# A minibinder for NusB: what each substitution does at the interface

The target is the transcription antitermination protein NusB from Methylococcaceae, and the sequence used here may be one domain of it. NusB is a small, helical RNA-binding protein that takes part in transcription antitermination in bacteria.

Target sequence: MSLARTLARRAAVQAVYQWQLARDSLPDIERQFVEELQLAKSLYRRHAEGFELSPPEREQLEELLEKFGRSQGTDEVEEEDVTLEQRASQCQVPDVQVGYFKELLHGVANNLALLDAALAKYLDRPIDEVDPVERAILRIGCYEFMRRPETPYRVILNEAINLAKEFGAAQSYRYVNGILDRVAHECRAVEMAARRRG

The site is built mostly from target helices, with a few loop residues between them. One stretch runs from Tyr17 to Leu39 and another from Pro56 to Lys67. Further along the chain come the residues around Asp128 to Arg135, and then Phe167 to Ser172. Much of this surface is acidic, with Asp24, Asp28, Glu35, Glu36, Glu59, Glu63, Asp131 and Glu134 all within reach. Smaller nonpolar patches lie among the charges, notably at Leu21, Ala22, Pro132 and Ala169.

The binder is a 79-residue minibinder that meets this surface with two helices.

Starting design: GPTAEDLAIAAALKVYIRGLEADFAAKHKAYLAERTRLEELGEEGREAIRELGKRFRPIEVEHIKTLLASYRELARRLS

Backbone model:
């Protein structure tokens, strides 16, 4: 579950990045990413099961892993899944990762004005002057704060920081952390207050 | 369904798209490296970072539009 969502976020950053620069192309972007994610899952599964991939398939898998591949997972989500986990084998169902990717992409696109308004309170410049990679990460994180209350704010923030370290410039993670931490204080005030007392 | 010609063109488009992505990845990596260098200057680098972004933005836009047009043609050939 946490790996599937981590990979979905990683794909979503790249898709939102493209969409921000080509707003009328959302259906094309979604179709392309969904097809590639499904192919990556299929090839990855066969490789993991020990099937030998043909040379073209190996090349495809390498390219897809470069584009969509592993980022750091979160131990907290995996540990909770292990608690519920005799059933957790279903968490590797490919549709869960693709479904969350679609949710993030459409969630950002369909809620852009709301997300940007929430972010603007804490930005020192117009959102259009923020680097497009940082902008995509901020928008996804803000969406998750608002629409995924079941995901702890620390998970959302840590995932955003990891994406900024991977895709951004050297200081991007500090900028993303500073903005999203303040958004979390607004969107997740009760959750954050409980942690301060404990 | 796709003809044999459509499939051959789709294969060529996949190679072309791969080249577009590789060329842009190199340009984006260079942009990030220069941005990192300018960040090391602290406040003295802030205006230069802004100007770097302004120079890079048309390259980003052109790349994404070309890439998406290529994917649309690929989808058309395979429909």
């Amino acid at each position: 579950m946490s790996l599937a969502r981590t990979l979905a976020r990683r794909a979503a950053v790249q898709a939102v990045y493209q969409w921000q620069l080509a707003r009328d192309s959302l259906p094309d972007i979604e179709r392309q990413f969904v097809e590639e994610l499904q192919l990556a899952k299929s090839l990855y599964r066969r490789h993991a099961e020990g099937f030998e991939l043909s040379p073209p398939e190996r090349e495809q898998l390498e390219e897809l892993l470069e584009k969509f591949g592993r980022s750091q997972g979160t131990d907290e989500v995996e540990e909770e899944d292990v608690t519920l986990e005799q059933r957790a084998s279903q968490c590797q169902v490919p549709d869960v990762q693709v479904g969350y990717f679609k949710e993030l992409l459409h969630g950002v696109a369909n809620n852009l004005a709301l997300l940007d308004a929430a972010l603007a309170k804490y930005l020192d410049r117009p959102i259009d002057e923020v680097d497009p990679v940082e902008r995509a990460i901020l928008r996804i994180g803000c969406y998750e704060f608002m629409r995924r209350p079941e995901t702890p704010y620390r998970v959302i923030l840590n995932e955003a920081i990891n994406l900024a370290k991977e895709f951004g410039a050297a200081q991007s993670y500090r900028y993303v952390n500073g903005i999203l931490d303040r958004v979390a204080h607004e969107c997740r005030a009760v959750e954050m207050a409980a942690r301060r007392r404990g | 369904g796709p003809t044999a010609e459509d499939l051959a063109i789709a294969a060529a488009l996949k190679v072309y798209i791969r080249g577009l992505e590789a060329d842009f990845a190199a340009k984006h990596k260079a942009y990030l490296a220069e941005r990192t260098r300018l960040e090391e200057l602290g406040e003295e680098g802030r205006e230069a970072i802004r100007e770097l972004g302004k120079r890079f933005r048309p390259i980003e836009v052109e790349h994404i539009k070309t890439l998406l047009a290529s994917y649309r043609e690929l989808a058309r050939r395979l429909s």

On the binder's first helix, Arg18, Tyr31, Leu32, Arg35, Thr36 and Glu39 face the target. On its second helix, Arg57, Glu60, Ile64, Leu68, Tyr71 and Arg72 do. All structures and rankings below are computed, and no binding has been measured in the laboratory. Each step changes the current lead, which at first is the starting design.

## Step 1: Arg18→Tyr / Phe24→Leu

This pair ranks far worse in predicted binding, and the starting design remains the current lead. In the lead, the binder's Arg18 forms a salt bridge with the target's Glu63 and rests against it. Phe24, further along the same helix, only grazes the target's Tyr17. With both changed, the model finds no dependable placement, so the new side chains have no contacts to interpret. A likely factor is that tyrosine has no positive charge to offer Glu63, but the pair doesn't separate the two effects.

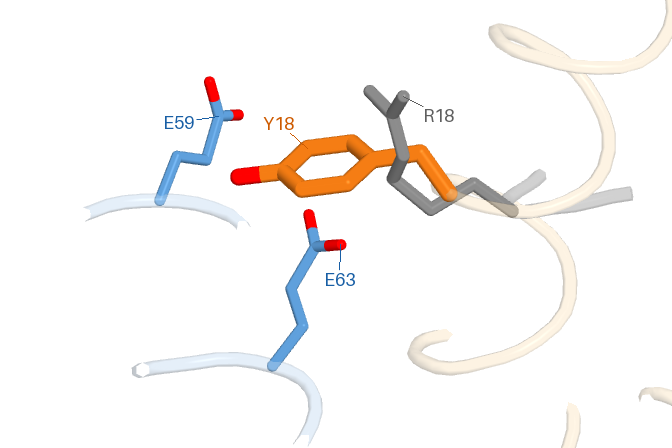
Close-up of Arg18→Tyr laid onto the earlier design's pose, with the old side chain in gray, the new one in orange, and target residues Glu59 and Glu63 in blue. Dashes in these pictures mark polar contacts in a single prediction; the text follows the consensus of the predictions, so the two can differ.

## Step 2: Thr36→Asn / Leu68→Ser

The double substitution ranks better, so Asn36 and Ser68 are both carried forward in a new current lead. Position 36, on the first helix, behaves as before: its side chain hydrogen-bonds to the backbone of the target's Ala170 and rests against that residue. Position 68, on the second helix, changes character. Leucine lies against the target's Ile29, whereas serine hydrogen-bonds to Gln18 and Asp24. Nearby, the binder's Ile64 now also reaches Tyr17 and Ala22, and Arg72 gains a salt bridge with Asp24. A small polar side chain probably suits the polar neighbors of position 68 better, though the gain belongs to the pair.

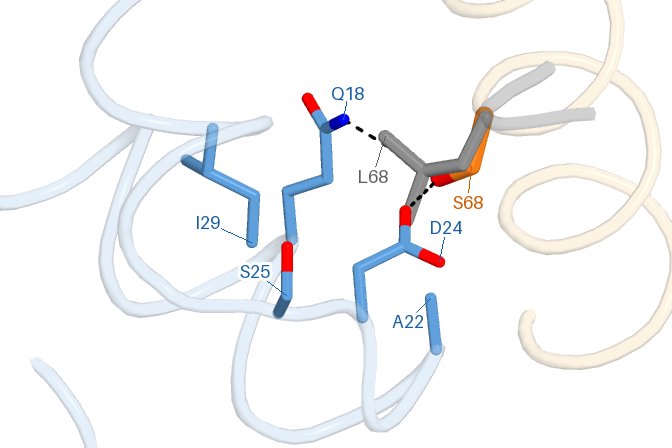
Close-up of Leu68→Ser with target residues Gln18, Ala22, Asp24, Ser25 and Ile29.

## Step 3: Glu39→Gln / Glu60→Thr

Together these rank far worse, and the current lead stands. Glu39, near the end of the binder's first helix, uses its side chain to hydrogen-bond to the backbone of the target's Gln171. Glutamine at this position comes only loosely near Glu35. On the second helix, Glu60 hydrogen-bonds to Tyr17, while threonine holds no lasting contact. Threonine is shorter and may simply not reach. The whole binder also sits differently on the target, so the result can't be pinned to either position.

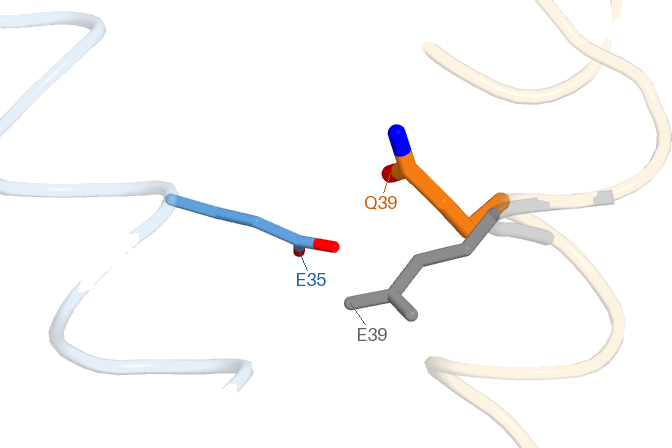
Close-up of Glu39→Gln, the old binder laid onto the new pose, with target residue Glu35.

## Step 4: Glu39→Gln / Arg57→Leu

Again the outcome is far worse, and nothing is carried forward. The binder's Arg57, at the start of the second helix, rests against the target's Pro132 with the like-charged Arg135 close by. Leucine removes that clash of charges and could in principle still touch the proline, yet the model gives no trustworthy placement for the new design. The contacts don't explain why. Glu39→Gln appears here with a different partner from the one in Step 3, which raises suspicion about that substitution without proving it harmful.

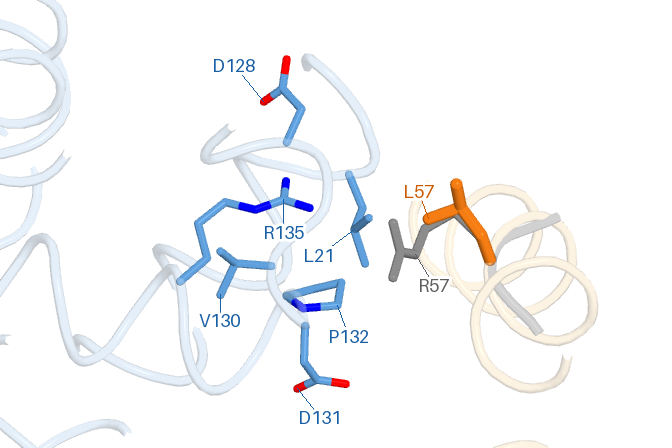
Close-up of Arg57→Leu laid onto the earlier design's pose, with target residues Leu21, Asp128, Val130, Asp131, Pro132 and Arg135.

## Step 5: Tyr71→Ser / Ser79→Arg

This combination ranks worse than the current lead, which is kept. Tyr71, toward the end of the binder's second helix, lies against the target's Gln32 and hydrogen-bonds to Glu36. Serine merely skims Arg31 and Gln32, probably because it is too small to replace the ring. Position 79, in the terminal loop, has no lasting contact with either side chain, so position 71 is the likelier source of the loss. Elsewhere, the binder's Arg46 and Arg50 lose salt bridges to Asp124 and Glu129, and Ser68 loses its hydrogen bond to Asp24.

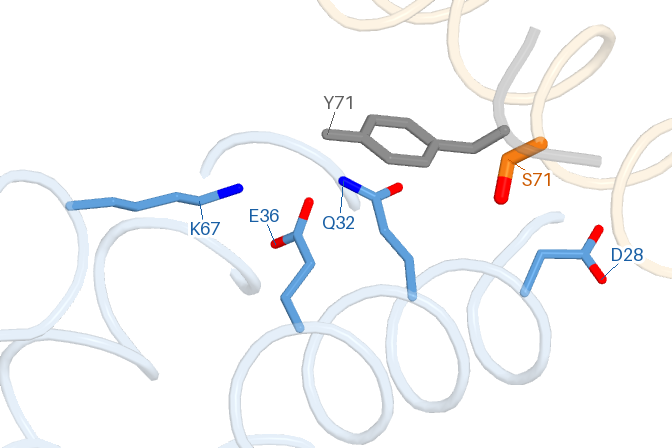
Close-up of Tyr71→Ser with target residues Asp28, Gln32, Glu36 and Lys67.

## Step 6: Asn36→Gln / Leu67→Ile

The result ranks worse, leaving the current lead in place. Asn36 on the first helix hydrogen-bonds to the backbone of the target's Ala170 and rests against it. Glutamine keeps the second contact but loses the first. It carries the same amide group on a longer side chain, which presumably fits this spot less well. On the second helix, leucine and isoleucine at position 67 are alike in only just approaching Gln18, so the contacts give little reason to blame that change.

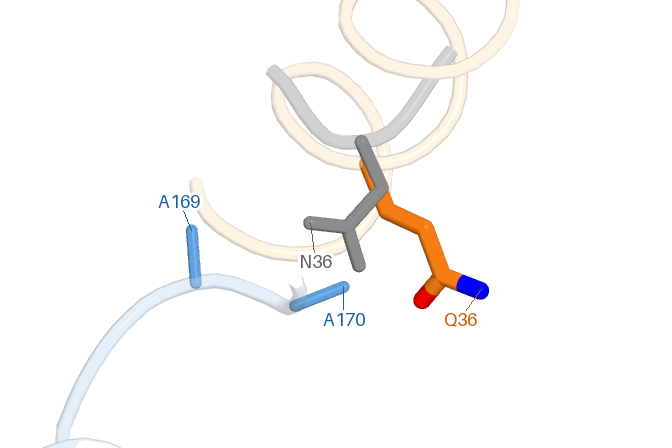
Close-up of Asn36→Gln with target residues Ala169 and Ala170.

## Step 7: Tyr31→His / Glu60→Tyr

Here the design ranks far worse, and both substitutions are dropped. In the current lead, Tyr31 on the first helix hydrogen-bonds to the target's Asp131, and Glu60 on the second does the same with Tyr17. No reliable pose emerges once both are replaced, so the fate of either bond is unknown. Tyrosine at position 60, like the threonine of Step 3, lacks glutamate's negative charge, and that may be part of the problem. The histidine could be contributing as well.

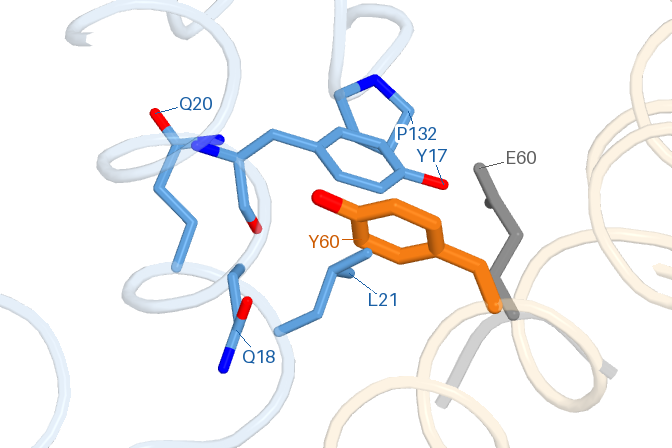
Close-up of Glu60→Tyr laid onto the earlier design's pose, with target residues Tyr17, Gln18, Gln20, Leu21 and Pro132.

## Step 8: Asn36→Asp / Tyr71→His

This pair ranks about the same as the current lead, which therefore stays. Aspartate at position 36 retains both the hydrogen bond to the backbone of the target's Ala170 and the packing against it. It is close to asparagine in size and can also hydrogen-bond, which probably explains the easy exchange. At position 71, histidine still rests on Gln32 but lacks tyrosine's hydrogen bond to Glu36. The binder's Glu39 and Arg50 also lose their contacts with Gln171 and Glu129, with no visible cost to the ranking.

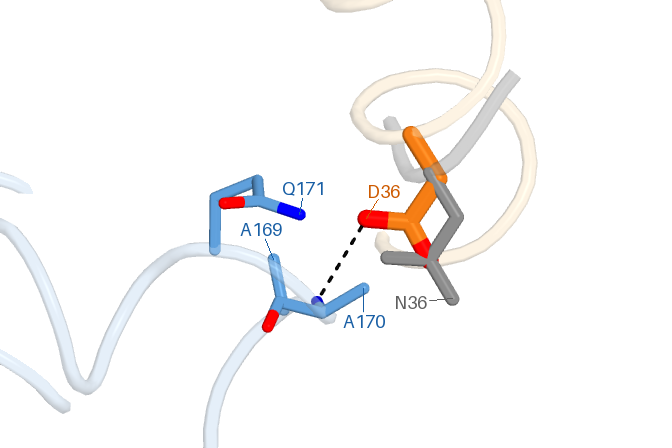
Close-up of Asn36→Asp with target residues Ala169, Ala170 and Gln171.

## Step 9: Leu32→Ile / Arg57→Met

The pair ranks worse, and the current lead is unchanged. Isoleucine at position 32, midway along the first helix, rests on the target's Ala169 just as leucine does. Methionine at position 57 still covers Pro132 and takes away the like charge near Arg135, so the direct contacts look nearly intact. They don't account for the drop. Losses elsewhere may contribute: Arg50 lets go of Glu129, Ile64 of Tyr17, and Ser68 of Gln18.

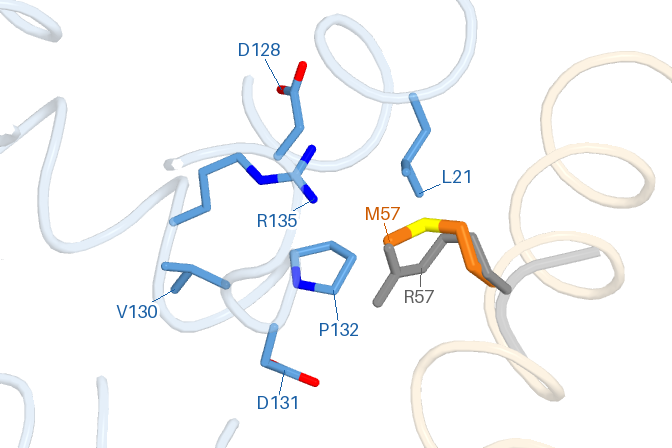
Close-up of Arg57→Met with target residues Leu21, Asp128, Val130, Asp131, Pro132 and Arg135.

## Step 10: Leu32→Phe / Asn36→Leu

Far worse is the verdict for this pair, and neither substitution is kept. The binder takes up a different pose. Phenylalanine at position 32 now lies against the target's Asp28, Ile29 and Gln32 instead of Ala169, and leucine at position 36 does little more than brush Arg31. Leucine's side chain cannot form the hydrogen bond that asparagine makes to the backbone of Ala170, which may help explain the shift. The larger ring at position 32 could equally be involved.

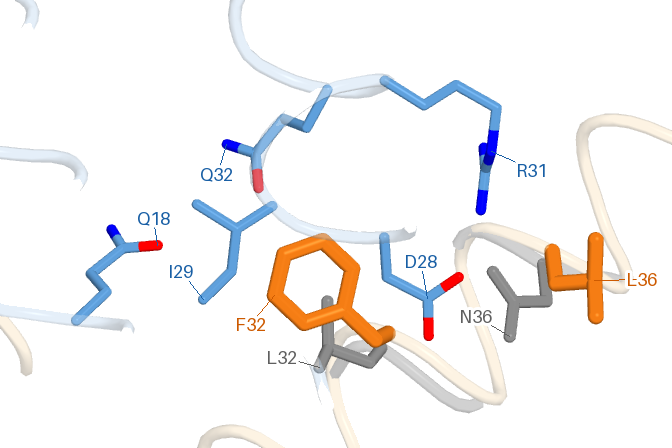
Close-up of Leu32→Phe / Asn36→Leu, the old binder laid onto the new pose, with target residues Gln18, Asp28, Ile29, Arg31 and Gln32.

## Step 11: Phe24→Asp / Val61→Met

The substitutions rank far worse together, so the current lead holds. Both positions are at the margin of the interface: Phe24 on the first helix comes near the target's Tyr17, and Val61 on the second comes near Leu21. Such light contacts don't explain so large an effect, and the changed design has no dependable pose to examine. Aspartate here and leucine in Step 1 both remove the aromatic ring at position 24, so the ring may matter, but neither step isolates it.

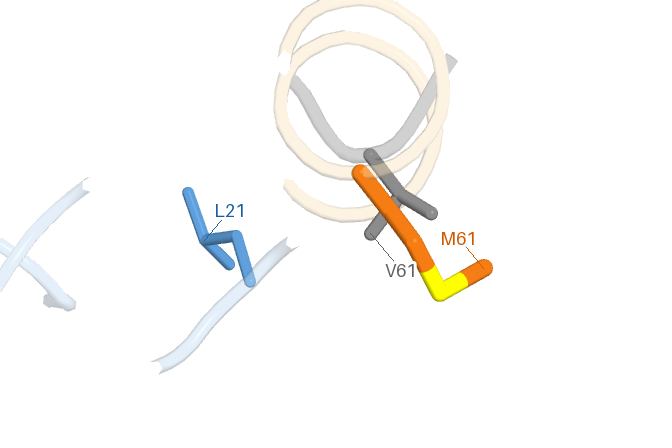
Close-up of Val61→Met laid onto the earlier design's pose, with target residue Leu21.

## Step 12: Glu60→Tyr / Ser68→Thr

This design ranks far worse, and the current lead remains. The lead has Glu60 hydrogen-bonded to the target's Tyr17 and Ser68 hydrogen-bonded to Gln18 and Asp24, all from the second helix. The model settles on no credible placement for the replacements. Threonine keeps serine's hydroxyl group, so the loss of glutamate's charge at position 60 seems the likelier trouble. That remains an inference, since threonine's extra bulk might also interfere.

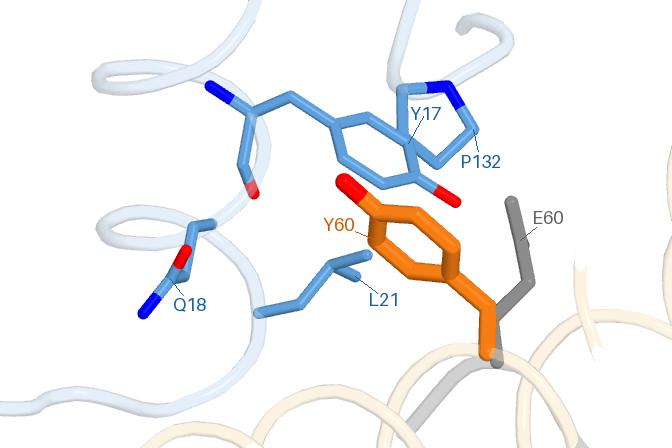
Close-up of Glu60→Tyr laid onto the earlier design's pose, with target residues Tyr17, Gln18, Leu21 and Pro132.

## Step 13: Leu32→Ile / Tyr71→Phe

Ranking is about the same, and the current lead is retained. Isoleucine at position 32 rests against the target's Gly168 and Ala169, much as leucine does. At position 71, phenylalanine gives up the hydrogen bond to Glu36 but lies against both Gln32 and Glu36. The ring's bulk therefore appears to matter more here than tyrosine's hydroxyl group. One less welcome change is that the binder's Glu21 ends up close to the like-charged Glu36.

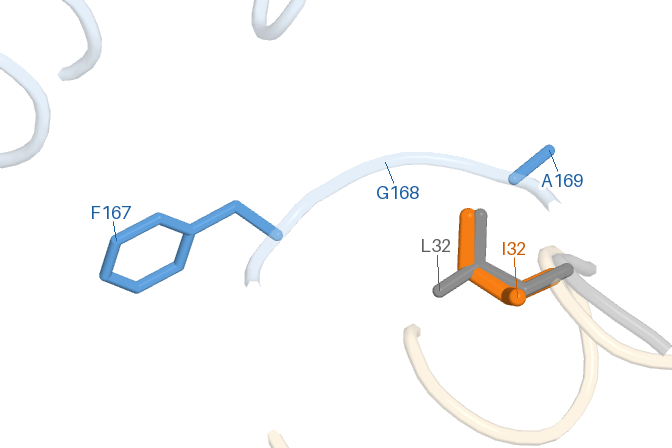
Close-up of Leu32→Ile with target residues Phe167, Gly168 and Ala169.

## Step 14: Arg57→Phe / Ile64→Asn

With these two changes the design ranks far worse, and the current lead carries on. Phenylalanine at position 57 actually touches more of the target than arginine does, resting on Val130, Asp131 and Pro132. At position 64, in the middle of the second helix, asparagine keeps Gln18 and Leu21 but loses isoleucine's contacts with Tyr17 and Ala22. A polar side chain is probably a poor match for these partly nonpolar surroundings. Arg50 and Ser68 also lose their contacts with Glu129 and Asp24.

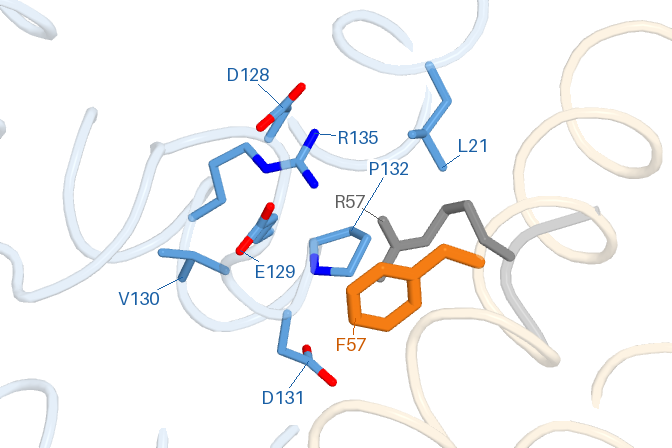
Close-up of Arg57→Phe with target residues Leu21, Asp128, Glu129, Val130, Asp131, Pro132 and Arg135.

## Step 15: Tyr71→Ser / Glu73→Ala

The pair ranks worse, so neither change is adopted. Serine at position 71 barely meets the target's Gln32, where tyrosine rests on it and also hydrogen-bonds to Glu36. Position 73 makes no lasting contact before or after. The pattern matches Step 5, in which the same serine is paired with another change away from the interface, so its small size is again the probable weakness. The salt bridges from Arg46 to Asp124 and from Arg50 to Glu129 disappear here too.

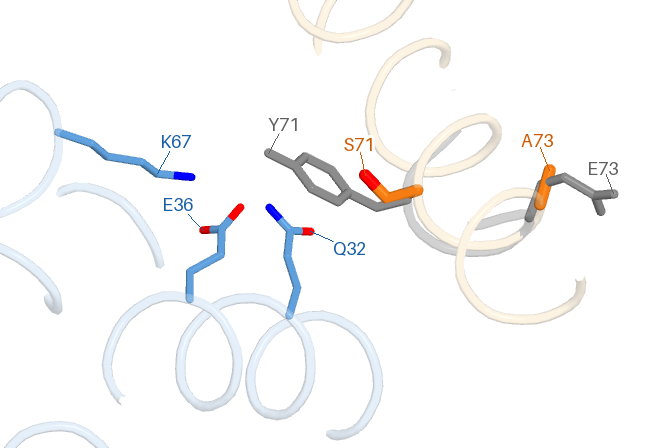
Close-up of Tyr71→Ser / Glu73→Ala with target residues Gln32, Glu36 and Lys67.

## Step 16: Arg18→Asn / Arg50→Tyr

These rank far worse, and the current lead is untouched. Arg18 on the first helix pairs with the target's Glu63, and Arg50 on the second pairs with Glu129. Each substitution removes a positive charge facing an acidic residue, a plausible reason for the missing reliable pose. The Arg50 contact also vanishes in Step 8 without harm to the ranking, which points somewhat more toward position 18. The pair itself can't settle the matter.

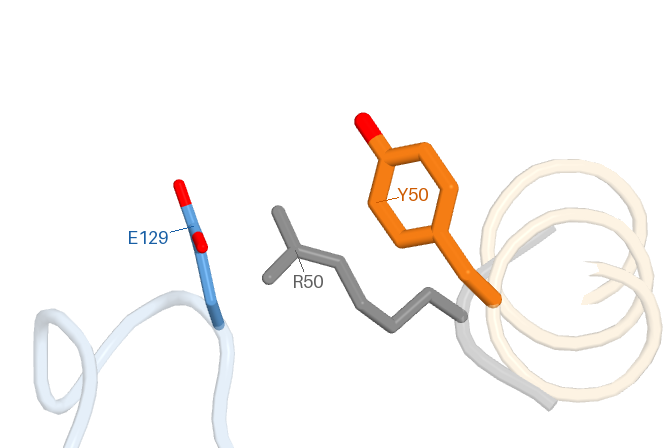
Close-up of Arg50→Tyr laid onto the earlier design's pose, with target residue Glu129.

## Step 17: Glu21→Trp / Ser68→Asn

The change ranks about the same, and the current lead keeps its place. Glu21 on the first helix hardly approaches the target's Lys67, while tryptophan rests on Gln18. Asparagine at position 68 preserves serine's hydrogen bonds to Gln18 and Asp24 and also lies against Asp24. Being small and polar, it probably suits this spot for the same reason serine does. Gains by Phe24 and Glu60 around Tyr17 accompany losses by Arg50 at Glu129 and Ile64 at Ala22.

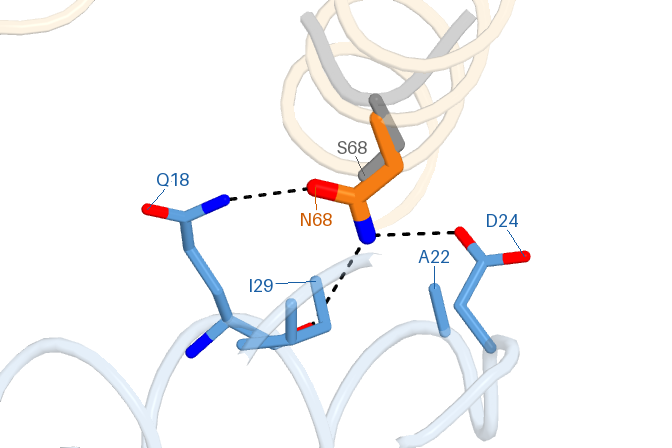
Close-up of Ser68→Asn with target residues Gln18, Ala22, Asp24 and Ile29.

## Step 18: Lys14→Arg / Tyr71→His

This pair ranks better and becomes the current lead, with Arg14 and His71 carried forward. Lys14, early in the first helix, has no steady contact, whereas arginine forms a salt bridge with the target's Glu35 and rests on Leu39. Histidine at position 71 lies against Gln32 and Glu36 without tyrosine's hydrogen bond. Arg18 also gains contacts with Glu59 and Gln60, while Arg50 loses Glu129. Since histidine ranks level in Step 8 beside a different partner, the new charge pairing at position 14 may supply much of the gain, though no step tests it alone.

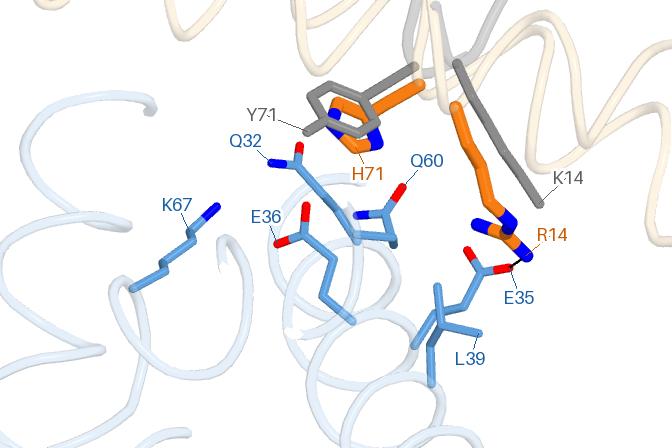
Close-up of Tyr71→His / Lys14→Arg with target residues Gln32, Glu35, Glu36, Leu39, Gln60 and Lys67.

## The final design

The overall best is the lead from Step 18. It differs from the starting design by Lys14→Arg, Thr36→Asn, Leu68→Ser and Tyr71→His, and it ranks far better in predicted binding. The model is confident of its interface.

Final design: GPTAEDLAIAAALRVYIRGLEADFAAKHKAYLAERNRLEELGEEGREAIRELGKRFRPIEVEHIKTLSASHRELARRLS

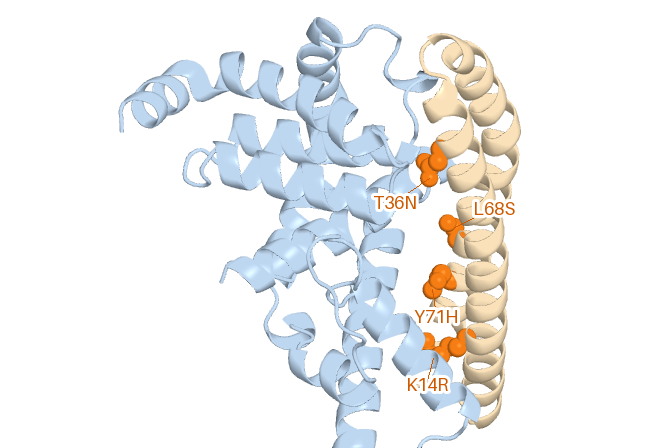
The whole final complex, with the target in pale blue, the binder in pale orange, and the side chains that differ from the start as orange spheres.

## What this target wants from a binder

The predictions favor positive charge opposite the acidic helices. Arginine at position 14 reaches Glu35, and arginine at position 18 meets Glu59, Gln60 and Glu63. Both replacements of Arg18 rank far worse, though always with a partner. Arg35 and Arg72 also pair with acidic target residues in the final model, but neither is ever varied.

Position 36 favors a short side chain able to hydrogen-bond to the backbone of Ala170. Asparagine and aspartate do this, while the pairs containing glutamine or leucine lose the bond and rank lower. Position 68 favors a small polar group near Gln18 and Asp24: serine and asparagine both serve, and threonine is unresolved because it is tried only beside Glu60→Tyr.

Position 71 favors a ring. Tyrosine, phenylalanine and histidine all hold up, whereas serine ranks worse in both of its pairings. Position 32 accepts leucine or isoleucine against Ala169, with doubt over phenylalanine. Isoleucine at position 64 suits the mixed surface around Tyr17, Leu21 and Ala22, and asparagine there is a doubtful choice.

Glutamate is the safer option at positions 39 and 60, since every pair that replaces either one ranks far worse. Arg57 is also best left alone: leucine, methionine and phenylalanine all appear in lower-ranking pairs, although the contacts don't show why. Phe24 deserves similar caution despite its light contact.

The main things to avoid are losing positive charge opposite the acidic residues, putting a greasy side chain where position 36 needs a hydrogen bond, and shrinking the ring at position 71. More contact alone is no guarantee, as Arg57→Phe / Ile64→Asn shows. Because the substitutions are tested in pairs, these preferences are best read as predictions to check one change at a time.